The target was a periplasmic binding protein domain-containing protein from Alphaproteobacteria.

Target sequence: MYCVTKNGTNPAYEGARVGVRRVAEDAGFVVTSVFPQKPDDPVEQAELVEQAILQKPDVVLLAPAHPGALDPQITKLQELNIPVISFVSRSKALAPECFVTSDNYALAYEITNYLLDHLGGKGRLIIIEGNPNSETSAPRTVGFEDAIAANPNAQIVARGIGNYQRIDAFEEMTKILATNPEFDGVLVANDFMALGVIEALENVGHKVPVVSVNAMPDAIEALKNGSLLATAAFDAMKIACASAQAAIRIVRDQPVPAEISLPVSIVTVDNCDEYDRSYEERALPTWESAIGANNNA

Starting minibinder sequence: KLTPEQRAAIILQLLAALRKLREVREEYGYSSGYEDYGFDGDDGDDDDRDRFRARIARIKLEIARLMALLQS

Structure prediction before any mutation:
């Protein structure tokens, strides 16, 4: 089994690799995990998949860094009858055997409403967007925008693109703060960027609520110390676990849905116990729970 | 209180520090995680990673100083 993720820098993808390893090893599979050294580099990712093809794996788990750049490699895998399961993101043109994700629009809409309710039903909000090449970024941005637009007392006062990278988000938030804006809260498209946003806010002594996405371990620490208000649990570890379970079932000629959408909870200091542990210690989802219908948060 | 001229000078220094942060990141390929995240067996050169982290930390401290001045 090969597990190909977008980067080694975002802790959520480390959670994904740990989850795949734990699920696959428990089922007697050998897993090789690879990722580009340059974060989200589709050229390097394509090269890693070419190397995986040479190893003739039973199955490939792939979170493609670009909606089309991996299509030649996916085509080669399909021609060789090697199943491809995608998680978090997928090829736009080429269907995987199974796609595992969560509803990125809905989670962004819900976390925005959570922030606005915390602010008393009003607010001037800053948005820090993800990577434009990521399938998750546009739906989250639209979810933020639509939730704000549905509230007549809310508005967007600034935005930046943090590329799902902590340093990029720190730079963008620092540039925004240098203009001395008036704002009441920050919407950040993932936790890793939120750590950069929090650092930028600390440099100016601003104590405004920040919300984000993933429920990664460092975000749980930020919930506990009060620097993060909430995070929507787009849980890359659980998503990757379900994709590994789907992969194992496909190799064993067992039925698998074409798509699996995991429910998302809003995680706060009051309900974060499940997430307040390392990825090695977090509970693994069962297949039944992963395909379970209608567990909407 | 900062005069408009003092504020403009601090903003120019801030923009230079942000450019330096990007240059250092690009020089090292930005291949490792944020600070301590790579403890799970990354085979990267530990001395180069430590030097990269130290350079980033120094630039971030300069940015923090400049941002604190802009709030005065």
């Amino acid at each position: 089994m090969y597990c190909v993720t977008k980067n080694g820098t975002n802790p959520a993808y480390e959670g994904a690799r740990v989850g795949v390893r734990r699920v696959a090893e428990d089922a007697g599979f050998v897993v090789t995990s690879v990722f580009p050294q340059k974060p989200d580099d589709p050229v390097e990712q394509a090269e890693l998949v070419e190397q995986a093809i040479l190893q003739k794996p039973d199955v490939v788990l792939l979170a493609p860094a670009h909606p089309g750049a991996l299509d030649p490699q996916i085509t080669k895998l399909q021609e060789l009858n090697i199943p491809v399961i995608s998680f978090v993101s997928r090829s736009k043109a080429l269907a995987p055997e199974c796609f595992v994700t969560s509803d990125n629009y809905a989670l962004a809409y819900e976390i925005t409403n959570y922030l606005l309710d915390h602010l008393g039903g009003k607010g001037r909000l800053i948005i820090i967007e993800g990577n434009p090449n990521s399938e998750t970024s546009a739906p989250r941005t639209v979810g933020f925008e639509d939730a704000i637009a549905a509230n007549p007392n809310a508005q967007i006062v600034a935005r930046g693109i943090g590329n799902y990278q902590r340093i990029d988000a720190f730079e963008e938030m620092t540039k925004i703060l240098a203009t001395n804006p008036e704002f009441d809260g920050v919407l950040v498209a993932n936790d890793f960027m939120a750590l950069g946003v929090i650092e930028a806010l600390e440099n100016v002594g601003h104590k405004v609520p920040v919300v984000s996405v993933n429920a990664m371990p460092d975000a749980i620490e930020a919930l506990k110390n009060g620097s993060l208000l909430a995070t929507a649990a787009f849980d890359a570890m659980k998503i990757a676990c379900a994709s590994a379970q789907a992969a194992i079932r496909i190799v064993r000629d067992q039925p698998v849905p074409a798509e699996i959408s995991l429910p998302v909870s809003i995680v706060t200091v009051d309900n974060c116990d499940e997430y307040d542990r390392s990825y090695e210690e977090r509970a693994l989802p069962t297949w039944e729970s992963a395909i379970g219908a209608n567990n909407n948060a | 209180k900062l005069t408009p001229e003092q504020r403009a000078a601090i903003i120019l220094q801030l923009l230079a520090a942000l450019r330096k942060l990007r240059e250092v990141r690009e020089e090292y390929g930005y291949s490792s995680g944020y600070e301590d995240y790579g403890f799970d067996g990354d085979d990267g050169d530990d001395d180069d990673r430590d030097r990269f982290r130290a350079r980033i930390a120094r630039i971030k401290l300069e940015i923090a100083r400049l941002m604190a001045l802009l709030q005065s």

All structures and outcomes here were predicted by computer, and none was tested in an experiment.

In the presence of Y to R at position 34, predicted binding appeared unaffected. Both side chains only grazed the target's T9, suggesting that this binder loop position contributed little. The starting sequence remained the working design.

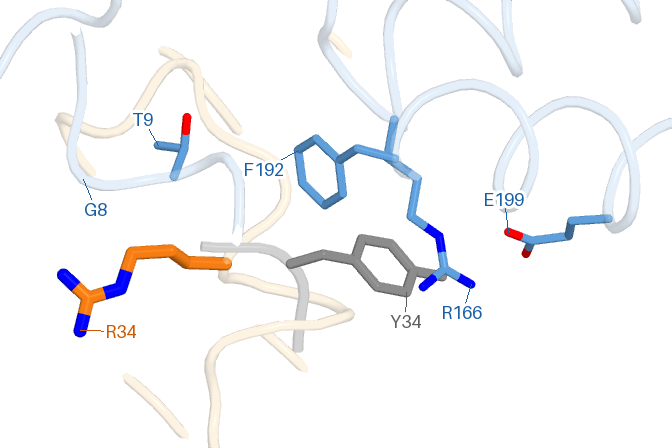
Y to R at position 34 near the target's G8, T9 and R166, with the old side chain gray, the new one orange and target residues blue. In every panel, a dashed line is a polar contact in that particular model; some don't hold up in repeat predictions, and the text doesn't count them.

The binder bearing L to T at position 21, G to M at position 29 and Y to A at position 34 was predicted to fall far short of the working design. No reliable bound arrangement emerged. In the binder's first helix, L21 had rested against the target's I167, F170 and E171, which a small, polar threonine might cover poorly. The two loop replacements could also have been responsible, and all three were dropped.

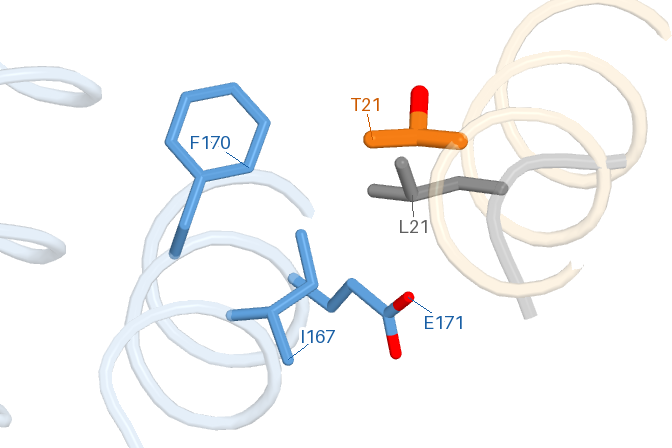
L to T at position 21, with the target's I167, F170 and E171.

With L to F at position 18, the modelled association was weaker than in the working design. Phenylalanine met the same target residues as leucine, E171, T174 and K175, but the binder's neighboring L21 lost touch with F170. The bulkier ring may have disturbed the fit of the first helix, so leucine stayed.

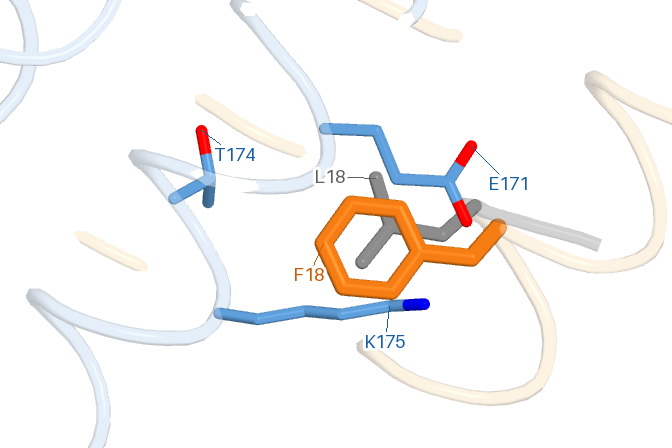
L to F at position 18, with the target's E171, T174 and K175.

The variant with L to M at position 15 and S to A at position 32 was expected to bind more tightly than the working design. Neither original residue had a consistent partner. Now the flexible M15 reached from the first helix to the target's K175, whose long side chain offers some nonpolar surface, while A32 in the loop brushed the target's G8 and T9. Either could have helped, and both entered the working design.

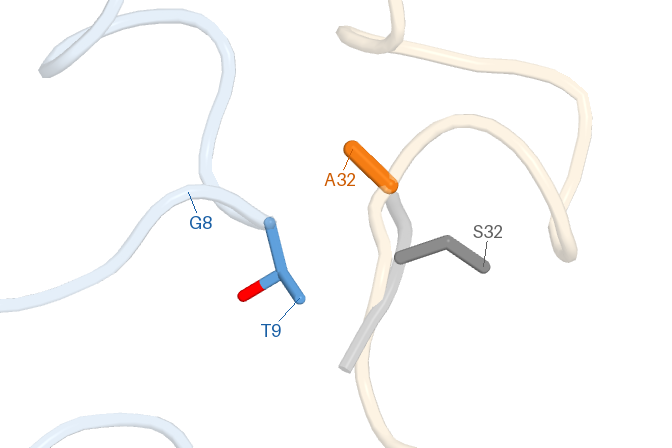
S to A at position 32, with the target's G8 and T9.

Together, Y to E at position 37 and Q to H at position 71 appeared to have little effect on predicted binding. The binder shifted, and its loop gave up the tyrosine's contacts with the target's P11 and F192. At the end of the second helix, H71 preserved the contact with the target's V204 and added a hydrogen bond to the backbone of L177. Loss and gain may have cancelled, and neither replacement was kept.

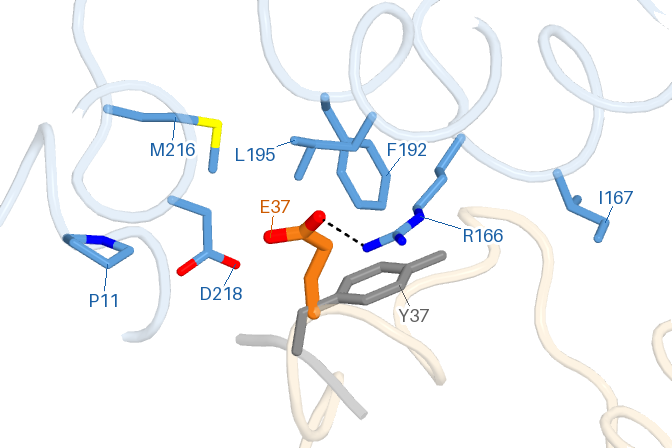
Y to E at position 37, with target residues including P11 and F192.

Carrying E to D at position 35 and A to M at position 64, the binder was impaired in predicted binding. Glutamate had reached from the loop to the target's I167, whereas the shorter aspartate found no lasting partner. Methionine in the second helix simply lay against the target's N203, as alanine had. The lost reach was a plausible but unproven cause, and the pair was discarded.

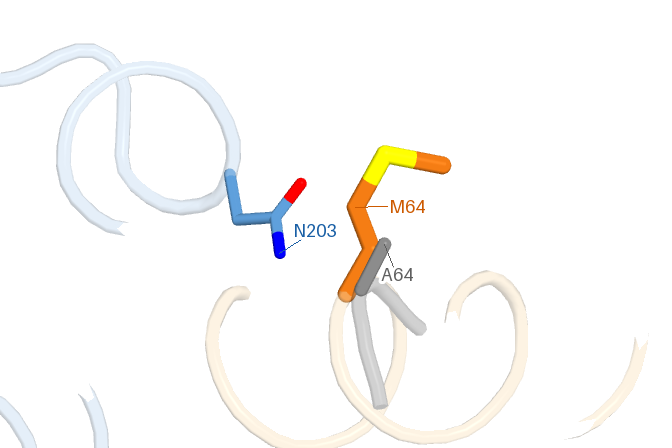
A to M at position 64, with the target's N203.

In the presence of I to L at position 11, L to V at position 21 and R to V at position 22, computed binding was greatly diminished. Position 11 stayed marginal, just reaching the target's A178. V21 touched the target's I167 and E171 but no longer F170. The uncharged V22 could not replace arginine's salt bridges to the target's D168 and E171, and the binder's Y30 also left K38 and P39. The missing charge pairs probably mattered, though their share could not be separated. The working design stood.

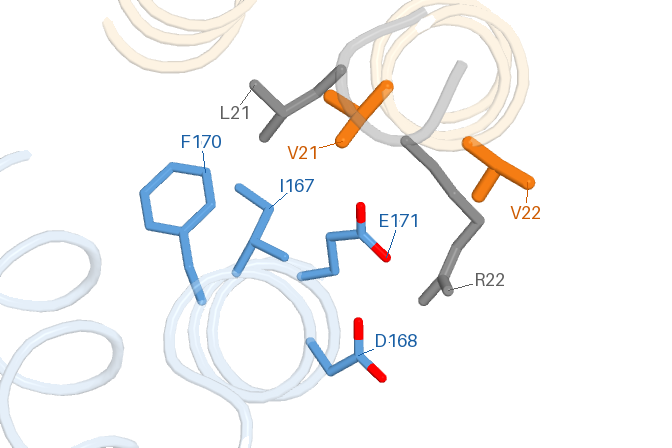
L to V at position 21 and R to V at position 22, with the target's I167, D168, F170 and E171.

The binder bearing D to E at position 36 was predicted to perform like the working design. Aspartate had no stable contact, and the longer glutamate merely skimmed the target's nonpolar I167, a poor partner for a charge. The replacement was not adopted.

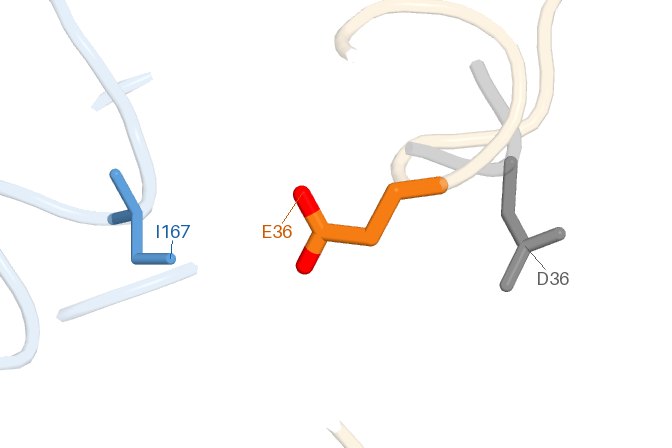
D to E at position 36, with the target's I167.

With L to M at position 21 and A to Q at position 64, the modelled association was about as strong as in the working design. M21 held the target's F170 but let go of I167, while Q64 added an amide-to-amide hydrogen bond with the target's N203. As the binder moved, its R25 traded a salt bridge with D168 for one with E199. Contacts seemed to be exchanged without net benefit, and both replacements were left behind.

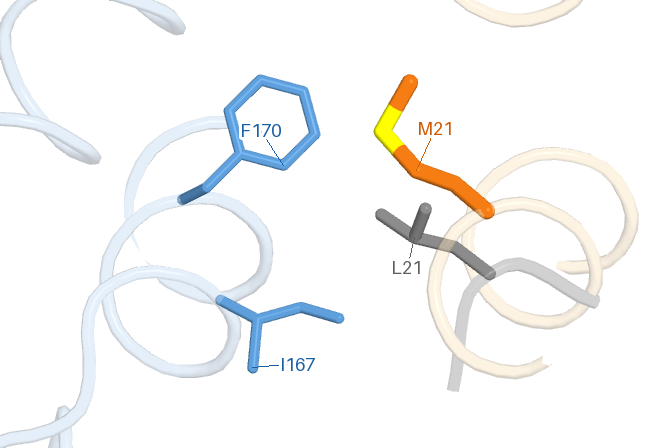
L to M at position 21, with the target's I167 and F170.

The variant with M to R at position 67 was expected to bind far less tightly than the working design. Methionine had nestled from the second helix among the target's T174, L177, A178 and V204; with arginine, no dependable placement was found. Burying a charge in this largely hydrophobic patch was probably too costly, and methionine was retained.

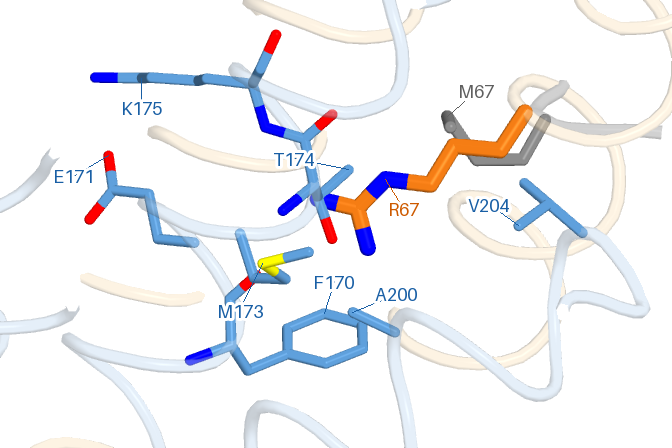
M to R at position 67, overlaid on the earlier design's pose, with target residues including T174 and V204.

Replacing Q with Y at position 71 appeared to improve predicted binding. Glutamine had touched only the target's V204. Tyrosine kept that contact, spread onto L177 and N180, and hydrogen-bonded to the L177 backbone. Histidine had made such a bond too, in a variant with no net gain, so the broader ring contact may have been important. Y71 joined the working design.

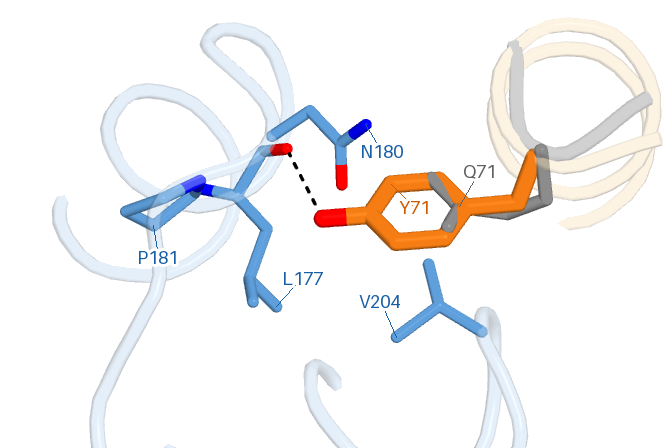
Q to Y at position 71, with the target's L177, N180, P181 and V204.

Carrying R to E at position 19, L to I at position 21 and R to K at position 25, the binder was improved in predicted binding. Position 19 had no regular partner before or after, and I21 retained only the target's E171, releasing I167 and F170. K25 kept arginine's contact with I167 and salt bridge to D168, and added a bridge to E171. The binder also resettled, its Y30 hydrogen-bonding to the target's Q165 and its A32 meeting N163. These gains may have outweighed the lost packing, but no single replacement could be credited. All three were carried forward.

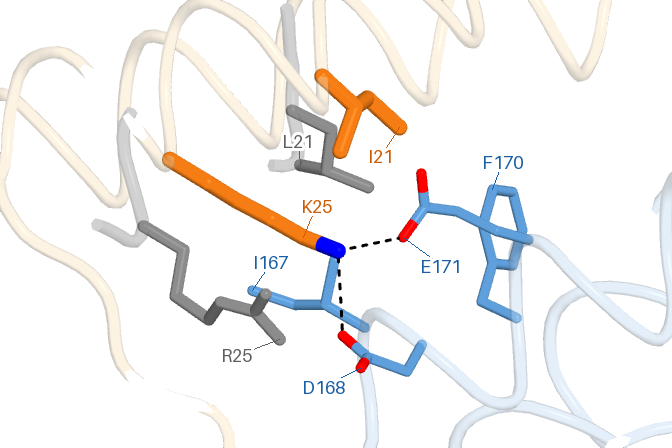
R to K at position 25 and L to I at position 21, with the target's I167, D168, F170 and E171.

In the presence of I to Y at position 63, computed binding was greatly diminished. Isoleucine in the second helix had leaned on the target's F170, and tyrosine touched both F170 and T174. The added contact did not explain the decline, though a large ring with a polar tip may have fitted poorly here. Isoleucine stayed.

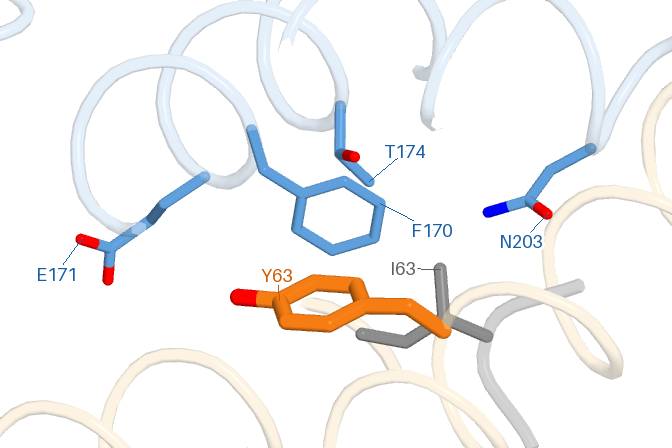
I to Y at position 63, with the target's F170, E171, T174 and N203.

The binder bearing I to F at position 21, I to L at position 63 and Y to I at position 71 was predicted to underperform the working design by a wide margin. The binder shifted, with F21 covering the target's I167, F170 and E171 and L63 still against F170. I71 touched only the target's V204, giving up tyrosine's hydrogen bond and its contacts with L177 and N180. That loss likely contributed, although the other replacements could have too. None was kept.

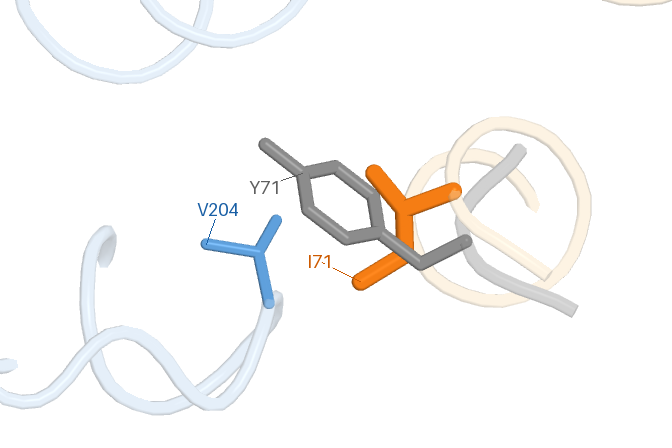
Y to I at position 71, with the old binder overlaid on the new pose and the target's V204.

The best design overall thus carried M15, E19, I21, K25, A32 and Y71, and was predicted to bind far better than the starting binder.

Final sequence: KLTPEQRAAIILQLMAALEKIREVKEEYGYSAGYEDYGFDGDDGDDDDRDRFRARIARIKLEIARLMALLYS

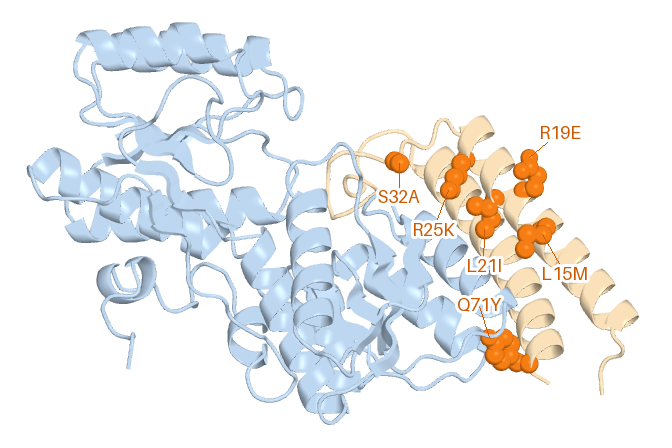
The final complex, with the target pale blue, the binder pale orange and side chains that differ from the start as orange spheres.

For this target, the predictions favored nonpolar side chains along both binder helices: leucine at position 18 against the target's E171 and K175, isoleucine at 63 against F170, and methionine at 67 among T174, L177 and V204. They also favored tyrosine at 71, which combined ring packing with a hydrogen bond to the target's L177 backbone. The best designs placed positive charge near the target's D168 and E171, finally through lysine at 25, and paired the binder's K60 with E199. Position 21 accommodated leucine, methionine or isoleucine, depending on the accompanying replacements, while loop positions 34 and 36 tolerated the single replacements tried. The predictions argued against aromatic rings at 18 and 63, a positive charge at 67 and, less certainly, giving up the arginine at 22.